Interviewer: The target is a ferric uptake regulator family protein from Dyadobacter jiangsuensis.

Target sequence: MIHSDSQSSALECLTAFFTRIQKDPKIGPSHIALYLTIWKETISSGNPGHLAIYSRSLMKGAKINSSSTYSRVLKDLCNGGYICFEPSYFHNQPSRYLLVPP

Starting nanobody, numbered sequentially: QVQLQESGGGLVQPGGSLRLSCAASGSIFRPVMSGWYRQVPGKERELVATITSDGDTNFADSARGRFTISRGNAKNTVYLQMNNLKPEDTAVYYCWSVFSDSRLIPTWGQGTQVTVSS

The two are predicted to dock like this:
């Protein structure tokens, strides 16, 4: 039976993230900063594991100054199975992010 | 409402192969991401493999080189091909998917038992 306790899993996601990246050479400081920013905002939103936020807010929090760097770093996190991402197709609507369960 | 159903589990001898399937019903959208987890009773769930909508894959160290993950676009199906199975691979395997029509809410399957006899 699958456990349905993903609400308690925010700390588990963070712990697993740091364990997993030890073996993932693609993950550098900017990736860690972005993951932590998404993690922190997810907890603050009250919707554990599910976040809607504008990309420029995440860039500011992660100290990422260029959109091209942001897109590359985010894509690396998605491809590594750390984050699910759904872009907004409208300027006045936020993008959506999910922490992949460990 | 989206539901995931795993199939293809069973009993196999060490060195053997199994192909697990995960079929989605109730969504017209392809998953943003899908994955397979496994759990031995009394132990923490372990992520085995993930695949993105772009086809990029990632594997746990224990699975890398022996397992392959793929998807069938027309059937909303995800496959886990498991080769060179070992007794340590004995577990309940769960399919996991996130669909855009669910606003990134993940869906879990019911699980399928894989038993590798030693």
């Amino acid at each position: 039976m699958i456990h349905s306790d993903s609400q308690s899993s925010a700390l588990e996601c963070l712990t697993a993230f740091f364990t997993r990246i030890q073996k993932d050479p693609k993950i550098g400081p900017s990736h860690i900063a972005l993951y932590l920013t998404i993690w922190k905002e997810t907890i603050s939103s009250g919707n554990p594991g599910h976040l809607a936020i504008y990309s420029r807010s995440l860039m500011k929090g992660a100290k990422i100054n260029s959109s091209s760097t942001y897109s590359r770093v985010l894509k690396d996190l998605c491809n590594g199975g750390y984050i699910c991402f759904e872009p907004s197709y409208f300027h006045n609507q936020p993008s959506r992010y999910l922490l992949v369960p460990p | 409402q989206v539901q995931l159903q795993e199939s293809g589990g069973g009993l196999v001898q060490p060195g053997g192969s199994l192909r697990l399937s995960c079929a989605a019903s109730g969504s017209i959208f392809r998953p943003v991401m899908s994955g397979w987890y496994r759990q031995v009773p009394g132990k923490e769930r372990e992520l085995v493999a993930t695949i993105t909508s772009d086809g990029d894959t990632n594997f746990a160290d224990s699975a890398r080189g022996r397992f392959t993950i793929s998807r069938g676009n027309a059937k909303n199906t995800v496959y886990l091909q498991m080769n060179n199975l070992k007794p340590e691979d004995t577990a309940v395997y769960y399919c996991w998917s996130v669909f855009s029509d669910s606003r990134l809410i993940p869906t879990w399957g019911q699980g399928t038992q894989v038993t590798v006899s030693s």

Designer: All structures and effects on binding here are computed predictions, not measurements.

Interviewer: What does the first trial, P106K in the binder's CDR3, do?

Designer: It is predicted to weaken binding sharply. Pro106 rests against the target's Leu98, whereas with lysine no reliable complex emerges. A long, positive side chain may be unwelcome here. The starting design remains the incumbent, the best so far.

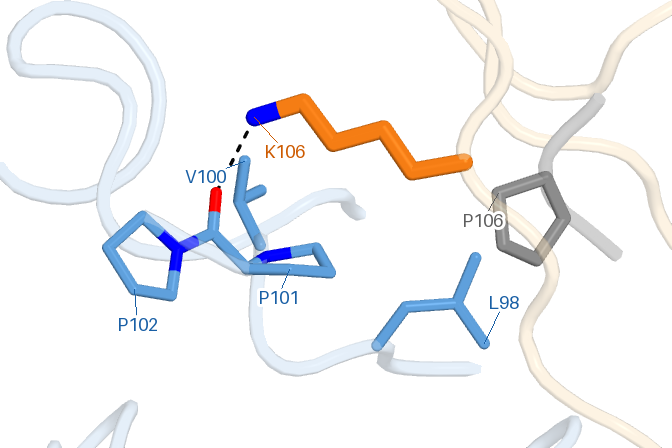
P106K beside target Leu98, Val100, Pro101 and Pro102, with the old side chain gray, the new one orange and target residues blue. Each close-up shows one of several predicted models, with close polar atoms joined by dashes; the description keeps to bonds found in a majority of the models.

Interviewer: And R103N, in the same loop?

Designer: That is predicted to weaken binding. Arg103 only grazes the target's His50 and Arg96; the asparagine variant docks differently, with Asn103 against target Ser6. Such light original contacts hardly explain the loss. Arginine stays.

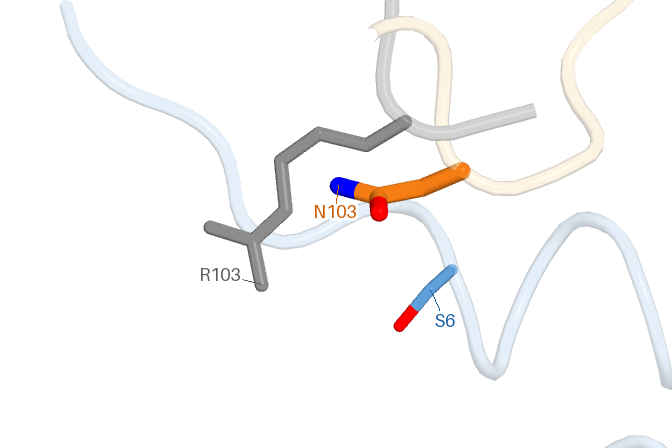
R103N with target Ser6.

Interviewer: What about reversing the charge with R103E?

Designer: Predicted binding weakens greatly, and the mutation is dropped. Glutamate might seem a natural partner for the target's Arg96, but the variant has no dependable placement, so there are no contacts to interpret.

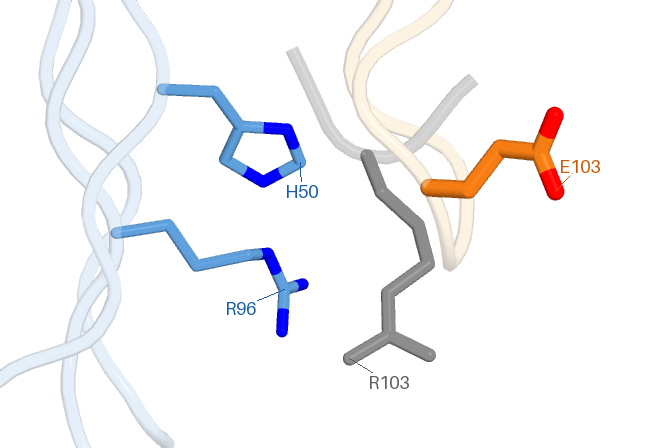
R103E with target His50 and Arg96.

Interviewer: How does V32I+D101G fare?

Designer: The pair is predicted to strengthen binding and becomes the incumbent. In CDR1, Ile32 brushes the target's Glu86 as well as the Phe85 that valine grazed. In CDR3, Asp101 had no consistent partner, while Gly101 hydrogen-bonds to Glu86 through its backbone. Removing a negative charge near that glutamate may help, but neither mutation can take the credit alone.

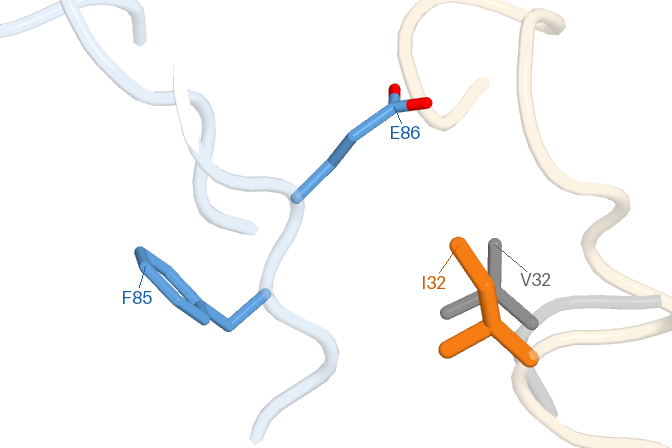
V32I with target Phe85 and Glu86.

Interviewer: What happens with L104G?

Designer: It is predicted to weaken binding severely and is discarded. The binder's Leu104 lies against target Cys84, Phe85, Glu86, Arg96, Tyr97 and Leu98. With glycine the binder docks another way, and this position's backbone bonds to target Ser9. The leucine probably anchors CDR3 on the target's strands.

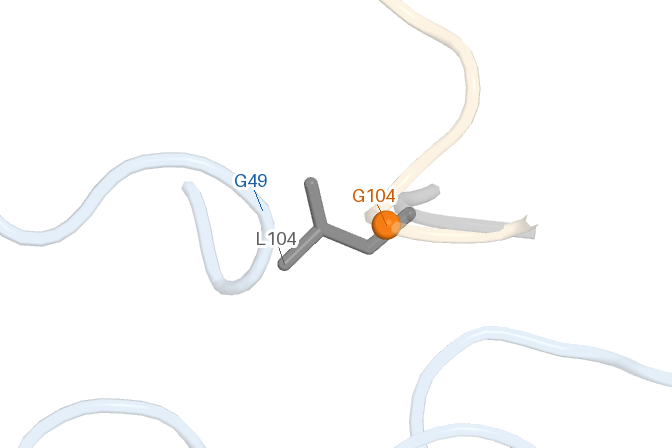
L104G with target Gly49.

Interviewer: And G101L?

Designer: Binding is predicted to weaken markedly, so glycine stays. Leu101 keeps the backbone bond to target Glu86, adds one to His50, and touches Glu86, Arg96, Tyr97 and Leu98. Elsewhere, though, the binder's Met33, Leu47 and Asn58 lose contacts, while Tyr37 and Asp56 gain some. The bulk may disturb the wider fit.

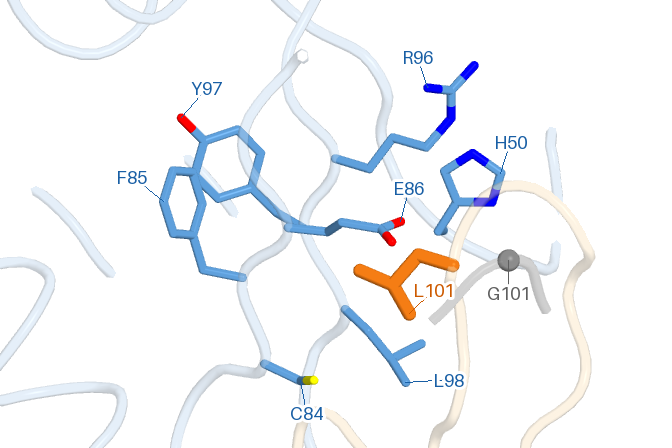
G101L with target His50, Glu86 and the Arg96 to Leu98 stretch.

Interviewer: What does R103E do on the current incumbent?

Designer: This time predicted binding is essentially unchanged, and the incumbent stands. Arg103 lies against the target's Arg96 despite their like charges. Glu103 also touches Arg96 and makes a backbone bond to His50. Relieving the repulsion brings no evident gain, and the contrast with the earlier trial shows how much a mutation depends on its background.

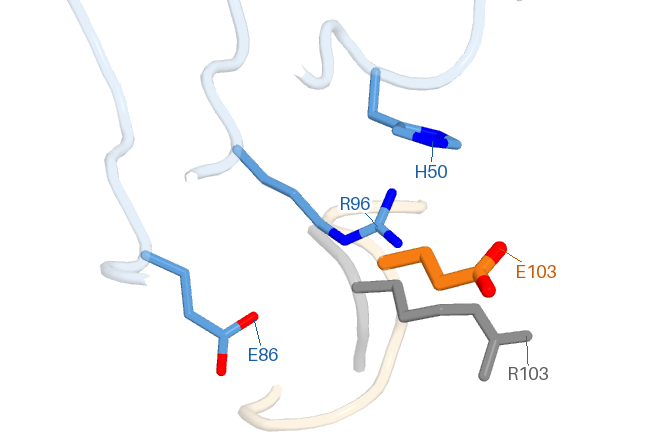
R103E with target His50, Glu86 and Arg96.

Interviewer: Back in CDR1, what about I32N?

Designer: It is predicted to strengthen binding and is carried forward. Isoleucine only skims the target's Phe85 and Glu86, whereas asparagine hydrogen-bonds to the Phe85 backbone. A polar group seems better suited to that backbone than a hydrocarbon. The binder's Val98 also regains contact with target Leu98, while Leu47 leaves target Pro102.

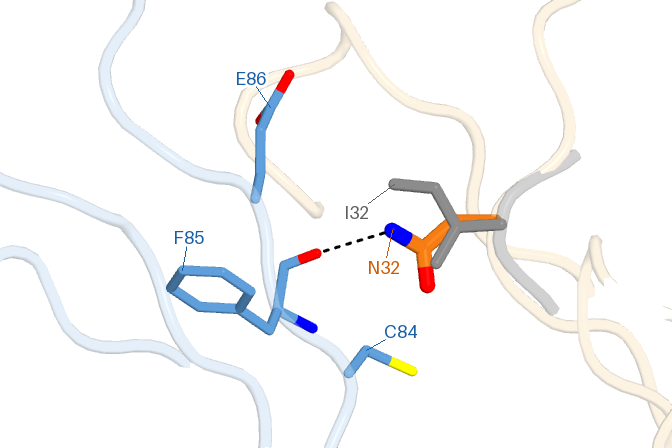
I32N with target Cys84, Phe85 and Glu86.

Interviewer: How does CDR2 respond to D56T?

Designer: The mutation is predicted to weaken binding drastically and is set aside. Asp56 sits against Asn79 on a target helix; with threonine, no convincing complex forms. The lost charge could matter, since target Lys75 is nearby, although this incumbent shows no salt bridge from Asp56.

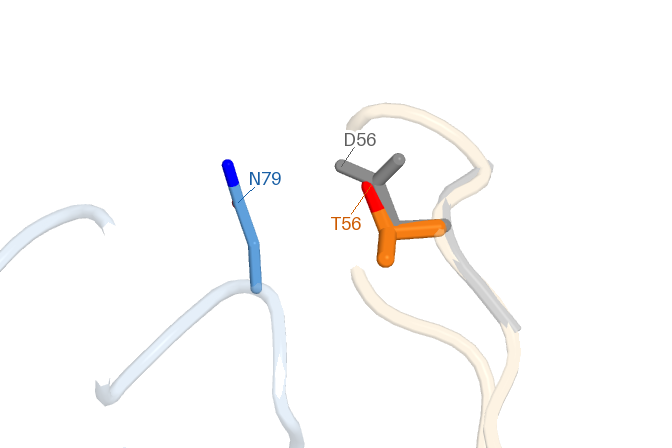
D56T with target Asn79.

Interviewer: And D56K+R103I?

Designer: Together they are predicted to weaken binding greatly, and neither is kept. The binder shifts position: Lys56 leaves target Asn79 and grazes Phe85 and Glu86, while Ile103 trades Arg96 for Ser6 and Pro48. That fits a preference for aspartate at 56, but the two effects cannot be separated.

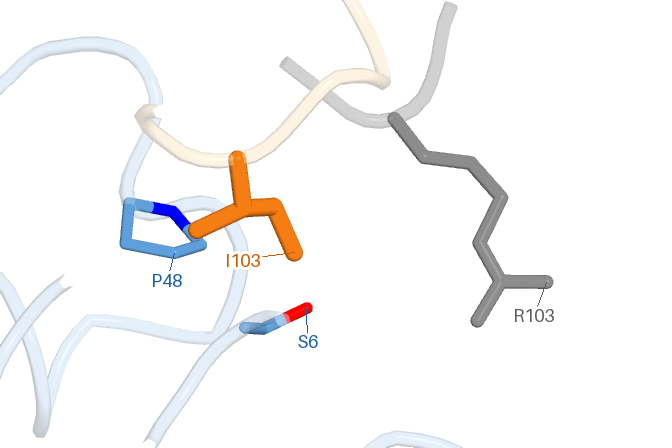
R103I with target Ser6 and Pro48.

Interviewer: What does P106D do?

Designer: It is predicted to strengthen binding, giving a new incumbent. Aspartate touches target Leu98 just as proline did, so the differences lie elsewhere. The binder's Arg45 bonds to the backbone of target Pro102, Asp56 forms a salt bridge with Lys75, and Ser100 bonds to Glu86. Binder Glu44 also escapes the like charge of target Glu12, though Asn32 loses its Phe85 bond and Met33 its Gly81 contact. The binder may be settling into a better fit. Given the lysine result, charge may matter more than flexibility alone.

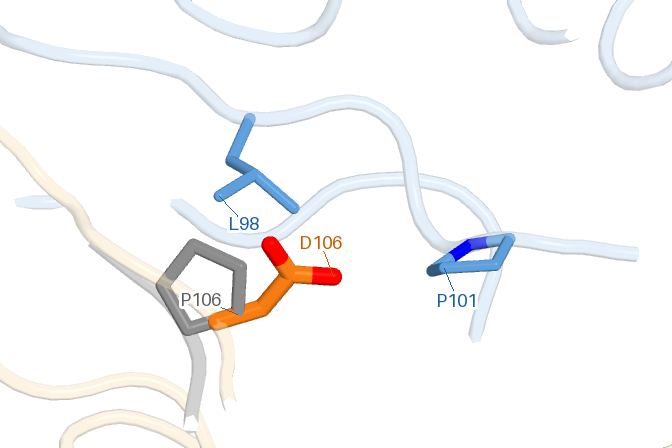
P106D with target Leu98 and Pro101.

Interviewer: What about M33L in CDR1?

Designer: Predicted binding weakens steeply, so methionine stays. Met33 spans the target's Cys78 and Cys84, while leucine reaches only Cys84. The binder's Asp54 also loses its salt bridge to Lys75, and Ser100 its bond to Arg96. Methionine's long, unbranched chain probably fits where a branched one cannot.

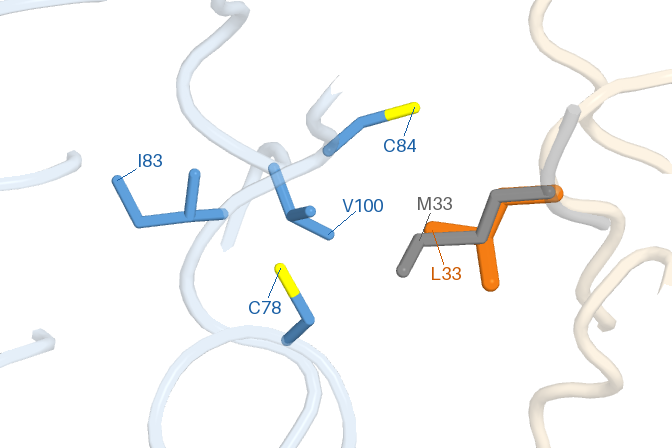
M33L with target Cys78, Ile83, Cys84 and Val100.

Interviewer: And N32S+S102T?

Designer: Predicted binding holds about level, and the incumbent is retained. Asn32 now hydrogen-bonds to target Glu86, and serine does the same. Thr102 only brushes Arg96, where Ser102 made a backbone bond. The binder's Leu104 gains contact with Cys84, while Ser100 loses its Glu86 bond. The gains and losses may cancel.

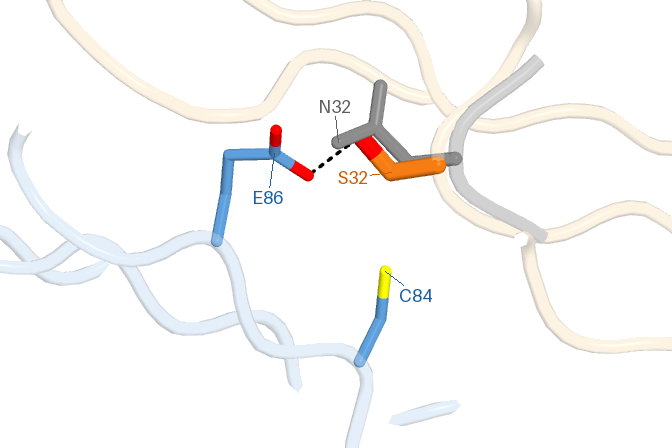
N32S with target Cys84 and Glu86.

Interviewer: What comes of W96A, at the base of CDR3?

Designer: It is predicted to weaken binding profoundly and is dropped. The binder's Trp96 covers Val100 and Pro101 in the target's tail, and the alanine variant finds no reliable position. A methyl group presumably cannot replace that broad nonpolar surface.

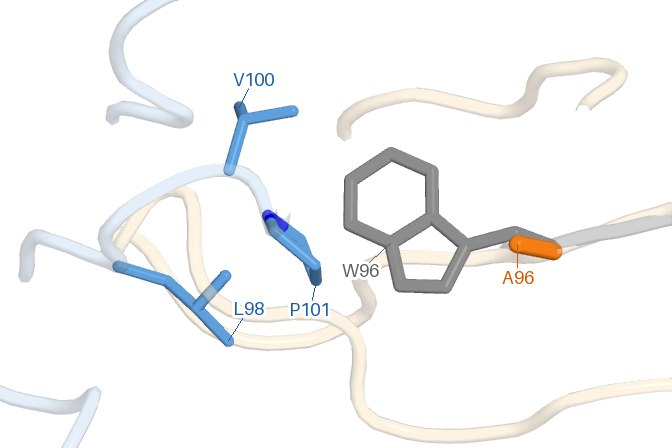
W96A with target Leu98, Val100 and Pro101.

Interviewer: How about N32R?

Designer: Little change in binding is predicted, so asparagine stays. Arg32 exchanges the hydrogen bond to target Glu86 for one to the Phe85 backbone, and lies along Glu86 without a salt bridge. This position appears to accept hydrogen-bonding side chains of quite different lengths.

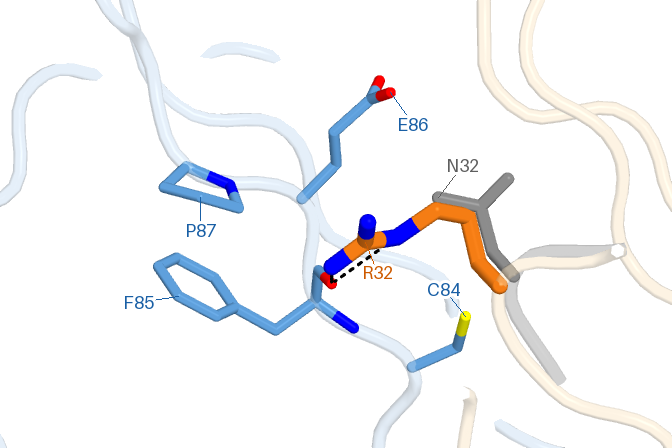
N32R with target Cys84, Phe85, Glu86 and Pro87.

Interviewer: And N32S+M33F?

Designer: The combination is predicted to weaken binding and is not adopted. Ser32 makes no bond to target Glu86 here and only grazes Cys84. Phe33 keeps Cys84 but swaps Cys78 for Val100, and the binder's Ser100 loses its Arg96 bond. Since serine was tolerated in another pairing and leucine also lost Cys78, phenylalanine is the likelier cause, though it is not isolated.

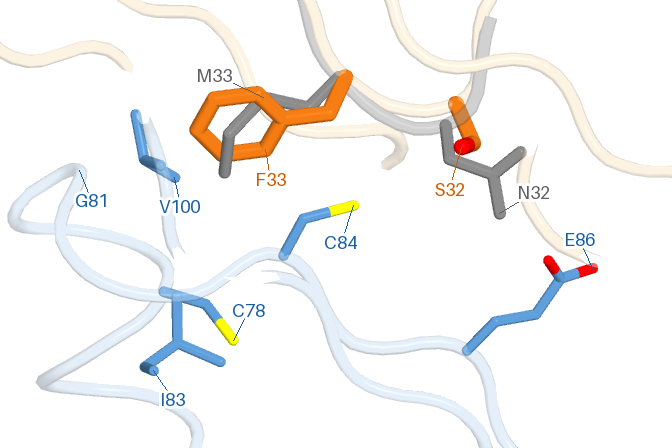
N32S+M33F with target Cys78, Cys84, Glu86 and Val100.

Interviewer: What does S102Y+D106G do?

Designer: It is predicted to weaken binding heavily, leaving the incumbent in place. The binder's Ser102 bonds through its backbone to target Arg96, and Asp106 touches Leu98; the variant has no trustworthy arrangement. Tyrosine might crowd the loop or glycine loosen it, but the trial cannot tell them apart.

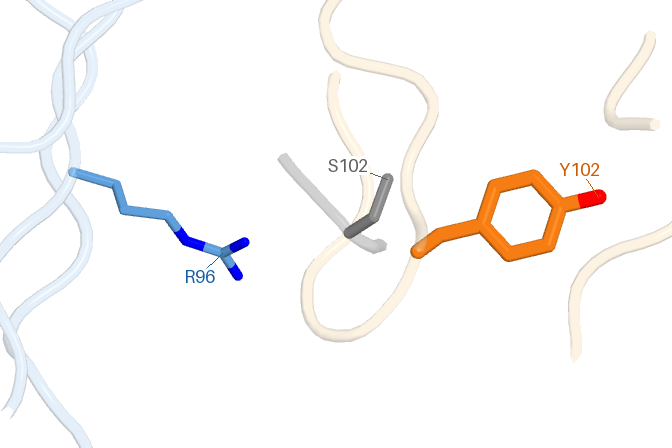
S102Y with target Arg96.

Interviewer: Which design is best overall?

Designer: The one carrying V32N+D101G+P106D, which is predicted to bind far more strongly than the start, with a confidently modelled interface.

Its sequence: QVQLQESGGGLVQPGGSLRLSCAASGSIFRPNMSGWYRQVPGKERELVATITSDGDTNFADSARGRFTISRGNAKNTVYLQMNNLKPEDTAVYYCWSVFSGSRLIDTWGQGTQVTVSS

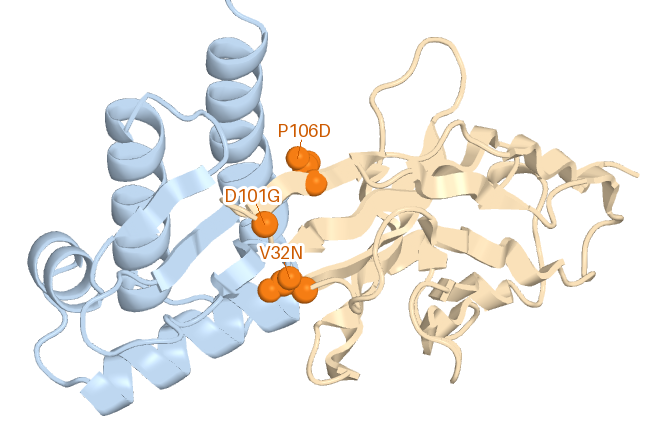
The final complex, with the target pale blue, the binder pale orange and side chains that differ from the start as orange spheres.

Interviewer: So what does this target want from a binder?

Designer: The predictions favor three well-fitted nonpolar side chains: Met33 across the target's two cysteines, Cys78 and Cys84; Trp96 on Val100 and Pro101; and Leu104 on the strands around Glu86 and Arg96 to Leu98. Framework residues Tyr37, Arg45 and Trp108 help hold the target's tail.

Around these, they favor a hydrogen-bonding side chain at binder position 32, aspartates at 54 and 56 facing target Lys75, and aspartate at 106. At the CDR3 tip, small residues at 100 to 102 bond to target Glu86 and Arg96. Position 103 accepts arginine or, in a suitable background, glutamate.

They disfavor stripping the side chains from binder positions 96 or 104, replacing Met33 or Asp56, adding bulk at 101, and placing lysine at 106.